Q: What surface does the antibody cover on this target, a glyoxalase from Propionibacteriales?
The target sequence, possibly a single domain: MNQVVHFEIVGADAARLQAYYAELFGWTYAVGDAVSPEVAAPGTYGFVQAGLNGGVAGGDSARTVIYVGVDDVGLALGHAERLGGKRVFGPLGTPGQLVIGQFTDPAGNLIGVAGSK
The starting antibody Fv: VH: DVQLQESGPSLVKPSQTLSLTCSVTGDSISNSLWSWIRKFPGNRLEYMGYVASFGFIGYNPSLKSRISITRDTSKNQYYLDLNSVTTEDTATYYCANNMLRYWGQGTLVTVSA VL: DIVLTQSPATLSVTPGNSVSLSCRASQSVARALHWYQQKSHESPRLLIKAGSTRVSGIPSRFSGSGSGTDFTLSINSVETEDFGMYFCQQGLGGPWTFGGGTKLEIK

A: It covers a helix and the strands beside it. With each chain numbered sequentially, the light chain lies along the target's helix around Ala22 and Glu23 and continues onto the strand holding Thr28 and Tyr29. The heavy chain covers target Ala30, Phe47, Gln49 and Asn53 and reaches toward His6, Tyr67 and Leu98. All structures and binding effects here are computed, and none has been checked by experiment. Each design is compared with the reference, the best design up to that point.

Q: What does heavy-chain Tyr50Lys + light-chain His34Ala do?

A: It is predicted to diminish binding greatly. In the reference, heavy-chain Tyr50 in CDR-H2 rests against target Ala30 and hydrogen-bonds to its backbone, while light-chain His34 in CDR-L1 hydrogen-bonds to target Thr28. The mutant has no reliable modelled position on the target. A charge beside the nonpolar Ala30 or the lost bond to Thr28 could be responsible. The starting design remains the reference.

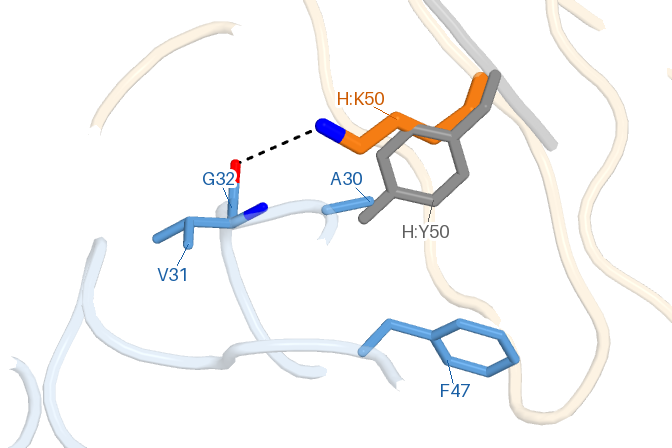
Heavy-chain Tyr50Lys near target Ala30, Val31, Gly32 and Phe47, with the old side chain gray, the new one orange and target residues blue. The close-ups each come from a single predicted structure, whose polar contacts are dashed; a bond that most other predictions lack is treated as absent in the text.

Q: And heavy-chain Gly55Gln?

A: Predicted affinity increases. Gly55 in CDR-H2 has no lasting contact with the target, whereas glutamine leans against target Leu98. Its methylene groups probably cover some of that hydrophobic side chain, outweighing the contact that heavy-chain Phe56 loses with target His6. Gln55 is carried into the new reference.

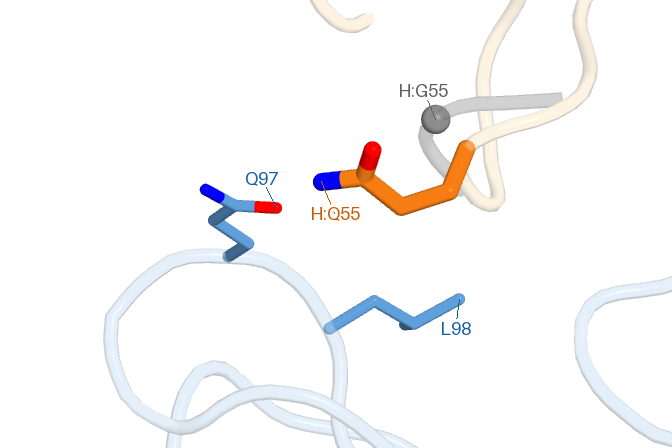
Heavy-chain Gly55Gln beside target Gln97 and Leu98.

Q: How does light-chain Ala30Met fare?

A: Predicted affinity decreases sharply. Light-chain Ala30, in CDR-L1, sits against Ala22 and Glu23 of the target helix, and with methionine the complex cannot be modelled with confidence. The long side chain may simply lack room there. Alanine stays.

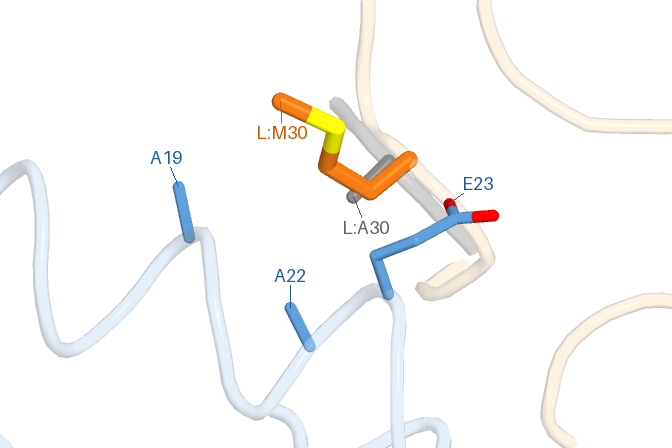
Light-chain Ala30Met by target Ala19, Ala22 and Glu23.

Q: What about heavy-chain Leu33Ser + Ser53Gly?

A: The pair is predicted to diminish binding. In CDR-H1, Ser33 keeps leucine's contact with target Phe47 and its backbone hydrogen bond to target Gln49, and adds a side-chain bond to Gln49. In CDR-H2, Gly53 gives up serine's hydrogen bond to target Asn53. Heavy-chain Phe56 also regains target His6. With gains and losses mixed, the contacts do not clearly explain the decline, and the reference is unchanged.

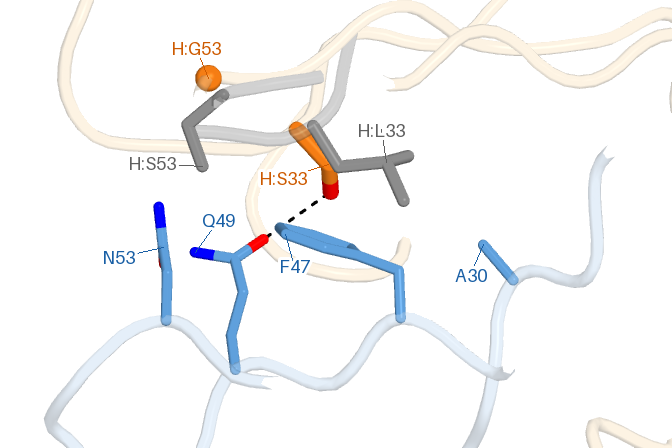
Heavy-chain Leu33Ser + Ser53Gly with target Ala30, Phe47, Gln49 and Asn53.

Q: What happens with heavy-chain Tyr50Val + light-chain Ala30Asn?

A: Predicted affinity is essentially unchanged. Heavy-chain Val50 only grazes target Ala30 and loses tyrosine's hydrogen bond. Light-chain Asn30 still meets target Ala22 and Glu23, and its amide bonds to the backbone of target Ala19.

Nearby contacts shift both ways. For example, heavy-chain Gln55 and Phe56 reach target Val35 and Ala30, respectively, while heavy-chain Ser32 loses its bond to target Gln49. These changes may cancel. Neither mutation is kept, though the design suggests that the tyrosine is replaceable.

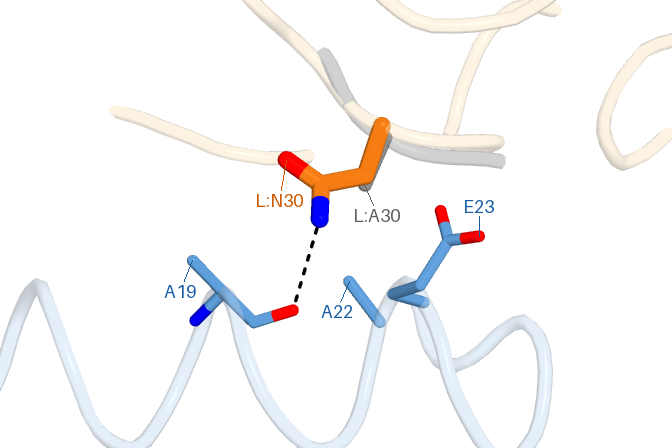
Light-chain Ala30Asn alongside target Ala19, Ala22 and Glu23.

Q: What is the effect of light-chain Arg31Met?

A: It is predicted to diminish binding severely. Arg31 in CDR-L1 hydrogen-bonds to the backbone of target Glu23 and Leu24 and lies against Glu23 and Gly26. Methionine retains only the contact with Glu23, and the bond from light-chain framework Ser67 to Glu23 disappears too.

The end of a helix exposes backbone carbonyls, which suit a positively charged hydrogen-bond donor. Methionine offers length but neither charge nor a donor, which probably explains the loss. Arginine is retained.

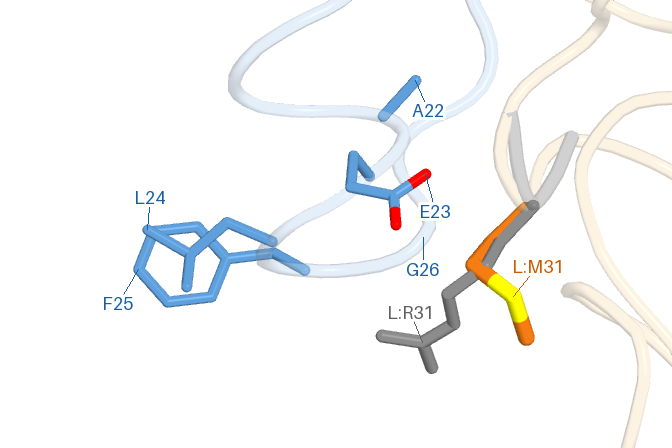
Light-chain Arg31Met near target Ala22, Glu23, Leu24, Phe25 and Gly26.

Q: How about heavy-chain Phe54Tyr + Phe56Trp?

A: Predicted affinity falls steeply. In the reference, Phe54 nestles among target His6, Tyr67, Leu98, Ile100 and Ala114, and its CDR-H2 neighbor Phe56 touches target Asp33, Ala34, Tyr45 and Phe47. No dependable binding arrangement emerges for the mutant. A hydroxyl in a largely hydrophobic pocket could be costly, as could the bulkier indole, but the pair does not separate these possibilities. Both phenylalanines stay.

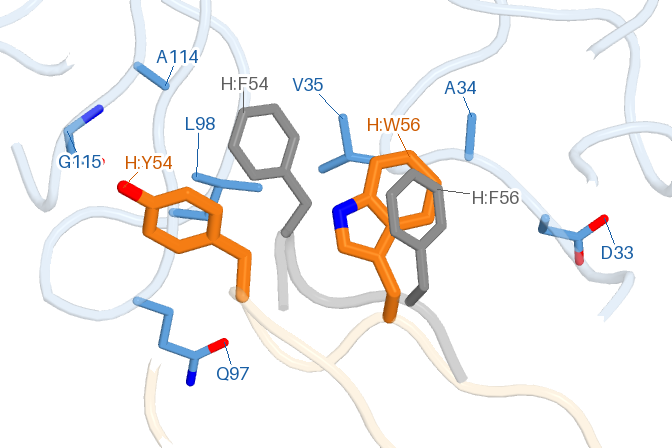
Heavy-chain Phe54Tyr + Phe56Trp laid onto the earlier design's pose, with target Asp33, Ala34, Val35, Gln97, Leu98, Ala114 and Gly115.

Q: And heavy-chain Leu33Phe + Phe56Asn?

A: This leaves predicted binding about level. Phe33 spreads across target Ala30, Phe47 and Gln49 but lacks leucine's backbone bond to Gln49. Asn56 still touches target Tyr45 and Phe47, loses Ala34, and hydrogen-bonds to the backbone of Asp33. Heavy-chain Tyr50 adds a bond to the backbone of target Gly32, and Gln55 reaches target Val35. Polar and nonpolar contacts appear to trade evenly, and the reference stands.

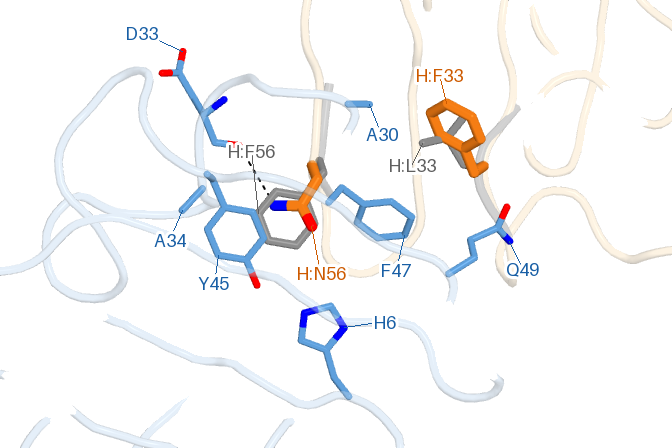
Heavy-chain Leu33Phe + Phe56Asn among target His6, Ala30, Asp33, Ala34, Tyr45, Phe47 and Gln49.

Q: What comes of heavy-chain Gly58Phe + Asn98Asp?

A: A large decrease in predicted affinity. Gly58 in CDR-H2 makes no consistent target contact, and Asn98 in CDR-H3 just brushes target Gln49. The mutant's placement is uncertain, and such sparse original contacts explain little. The ring might crowd the interface, or the new negative charge might be poorly accommodated. Neither mutation goes forward.

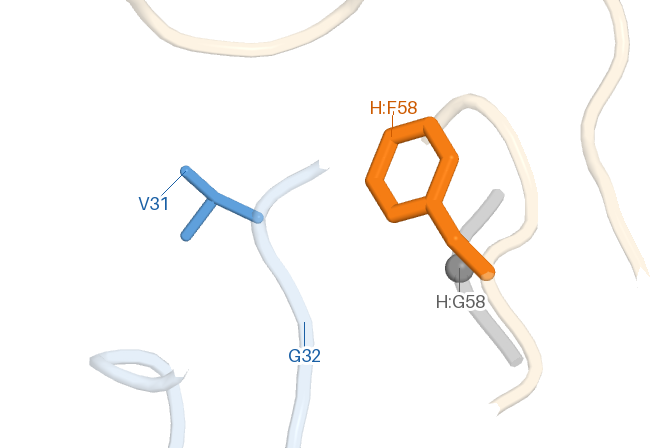
Heavy-chain Gly58Phe near target Val31 and Gly32.

Q: What does heavy-chain Leu33Arg + Ser53Leu give?

A: It is predicted to diminish binding substantially. Leu33 normally meets target Phe47 and bonds through its backbone to Gln49, while heavy-chain Ser53 bonds to target Asn53. The mutant does not settle convincingly on the target. Arginine may bury a charge beside Phe47, and leucine puts bulk where a small polar group sat. Either could matter, and both are dropped.

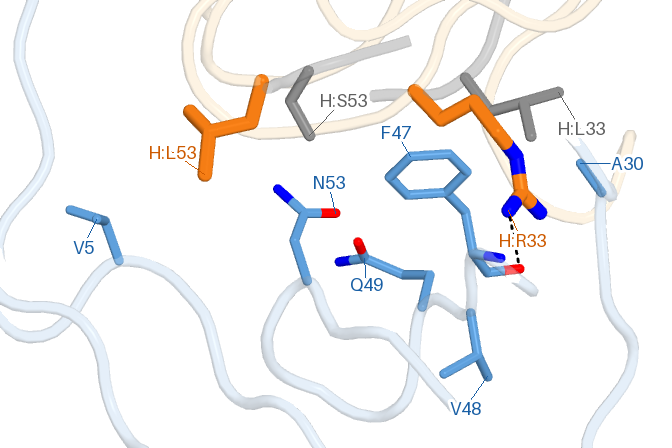
Heavy-chain Leu33Arg + Ser53Leu with target Val5, Ala30, Phe47, Val48, Gln49 and Asn53.

Q: And light-chain Arg31Ile + Gly91Ile?

A: Predicted affinity decreases markedly, and the modelled complex is unreliable. Isoleucine cannot reproduce arginine's bonds to the target helix, echoing the methionine result. Gly91 in CDR-L3 makes a backbone-to-backbone hydrogen bond with target Tyr29, a close approach that a branched side chain might obstruct, though its share of the loss is unknown. The reference still differs from the start only by heavy-chain Gln55.

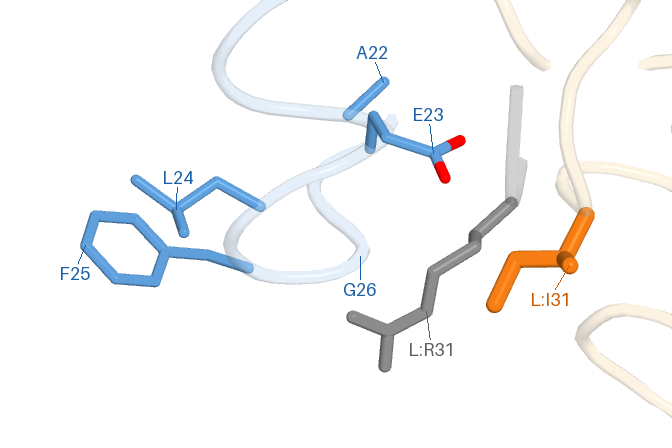
Light-chain Arg31Ile beside target Ala22, Glu23, Leu24, Phe25 and Gly26.

Q: How does heavy-chain Tyr50Thr + Ser53Gly turn out?

A: It is predicted to boost binding greatly. Thr50 keeps contact with target Ala30 without tyrosine's hydrogen bond, and Gly53 loses the bond to target Asn53 and only skims Phe47. The gains are elsewhere in CDR-H2: Phe54 forms a backbone-to-backbone bond with target Val35, Gln55 touches Val35, and Phe56 reaches target Ala30. Meanwhile, heavy-chain Ser32 loses its bond to target Gln49, and light-chain Trp96 loses contact with target Thr28.

Smaller residues may let CDR-H2 settle against the target's loop. Still, Gly53 appeared earlier in a design predicted to bind less well, and the similarly sized Val50 in a neutral one, so the credit belongs to the combination. Both mutations enter the reference.

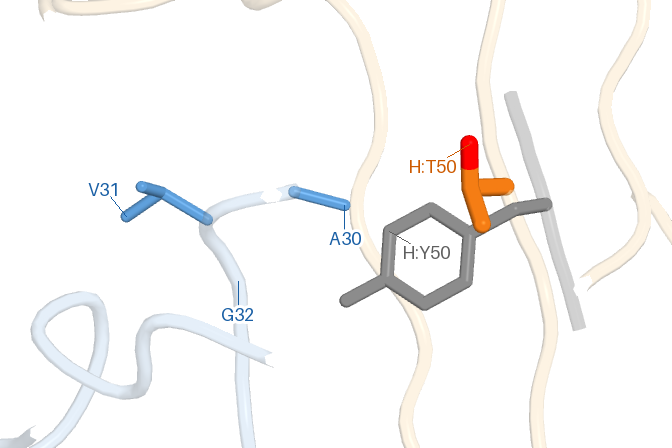
Heavy-chain Tyr50Thr next to target Ala30, Val31 and Gly32.

Q: What about heavy-chain Asn98Tyr?

A: Predicted affinity decreases. In the current reference, Asn98 hydrogen-bonds to target Gln49, whereas tyrosine merely rests against it. Heavy-chain Ser32 recovers its bond to Gln49, but heavy-chain Met99 loses target Val48. A compact amide seems a better partner here than a large ring, so asparagine stays.

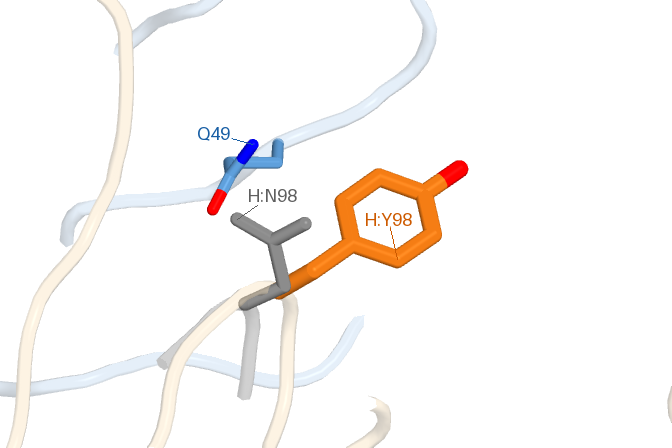
Heavy-chain Asn98Tyr beside target Gln49.

Q: What follows from heavy-chain Leu33Ser + Met99Phe?

A: The pair is predicted to boost binding. Ser33 exchanges leucine's nonpolar contacts with target Phe47 and Gln49 for backbone and side-chain hydrogen bonds to Gln49. In CDR-H3, Met99 touches target Thr28 and Val48, and phenylalanine extends that coverage to Tyr29, Ala30, Phe47 and Gln49. Target Thr28 regains light-chain Trp96 but loses its contact with light-chain Ala32 and its bond to the backbone of light-chain Gly91.

The ring plausibly fills space that the smaller serine frees, which might explain why Ser33 did not bring a gain in its earlier pairing. Neither mutation is tested alone, and both join the reference.

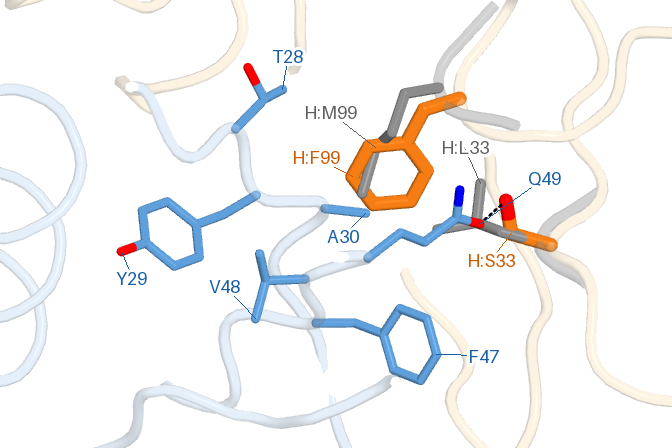
Heavy-chain Leu33Ser + Met99Phe with target Thr28, Tyr29, Ala30, Phe47, Val48 and Gln49.

Q: And heavy-chain Ile57His + Phe99Trp?

A: Here predicted affinity decreases. His57 in CDR-H2 preserves isoleucine's backbone-to-backbone bond with target Asp33. Trp99 keeps most of phenylalanine's contacts and bonds to target Gln49, but leaves Thr28, which light-chain Ala32, His34 and Gly91 now engage. Heavy-chain Ser33 loses its bonds to Gln49, and heavy-chain Asn31 its backbone bond to target Asn53. The larger ring may displace CDR-H1, although an effect of histidine cannot be excluded. Neither is adopted.

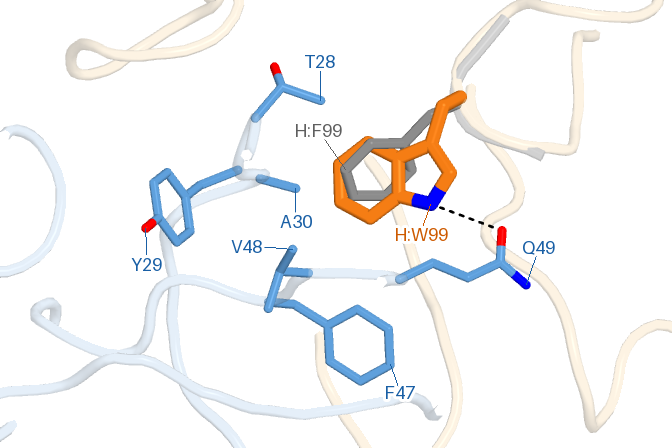
Heavy-chain Phe99Trp against target Thr28, Tyr29, Ala30, Phe47, Val48 and Gln49.

Q: Which design is best overall?

A: The one with heavy-chain Leu33Ser + Tyr50Thr + Ser53Gly + Gly55Gln + Met99Phe and the original light chain. Its predicted affinity is far above that of the start, and its interface is modelled with confidence.
Its sequence is: VH: DVQLQESGPSLVKPSQTLSLTCSVTGDSISNSSWSWIRKFPGNRLEYMGTVAGFQFIGYNPSLKSRISITRDTSKNQYYLDLNSVTTEDTATYYCANNFLRYWGQGTLVTVSA VL: DIVLTQSPATLSVTPGNSVSLSCRASQSVARALHWYQQKSHESPRLLIKAGSTRVSGIPSRFSGSGSGTDFTLSINSVETEDFGMYFCQQGLGGPWTFGGGTKLEIK

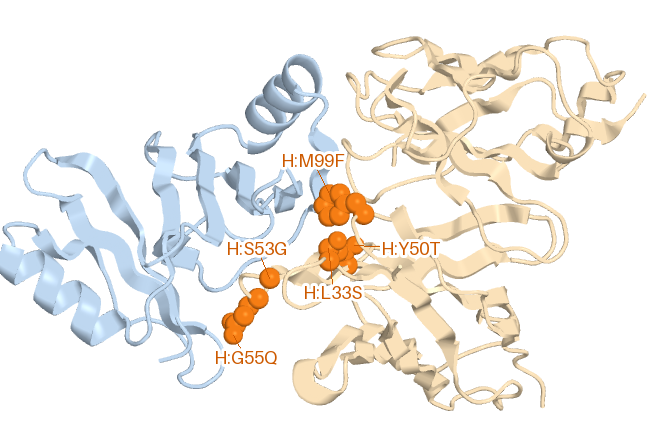
The whole final complex, with the target pale blue, the binder pale orange and side chains that differ from the start as orange spheres.

Q: What does this target want from a binder?

A: On the heavy chain, the predictions favor Phe54 in the hydrophobic pocket around target Leu98 and Ile100, with Gln55 beside it, covering Val35 and Leu98 and bonding to Gln97. They favor the small Thr50 and Gly53 together, in a CDR-H2 whose backbone pairs with target Asp33 and Val35. Phe99 covers the strands around target Ala30 and Phe47, while the compact, polar Ser33 and Asn98 bond to target Gln49.

On the light chain, they favor Arg31 at the end of the target helix and a short side chain at position 30. His34, Gly91 and Trp96 hold target Thr28 and Tyr29 in the best model, though none is tested alone.

The clearest things to avoid are methionine at light-chain position 30 or 31 and tyrosine at heavy-chain position 98. Paired mutations also suggest caution with new charges at heavy-chain positions 33, 50 and 98, and with rings larger than phenylalanine at heavy-chain positions 54, 56 and 99.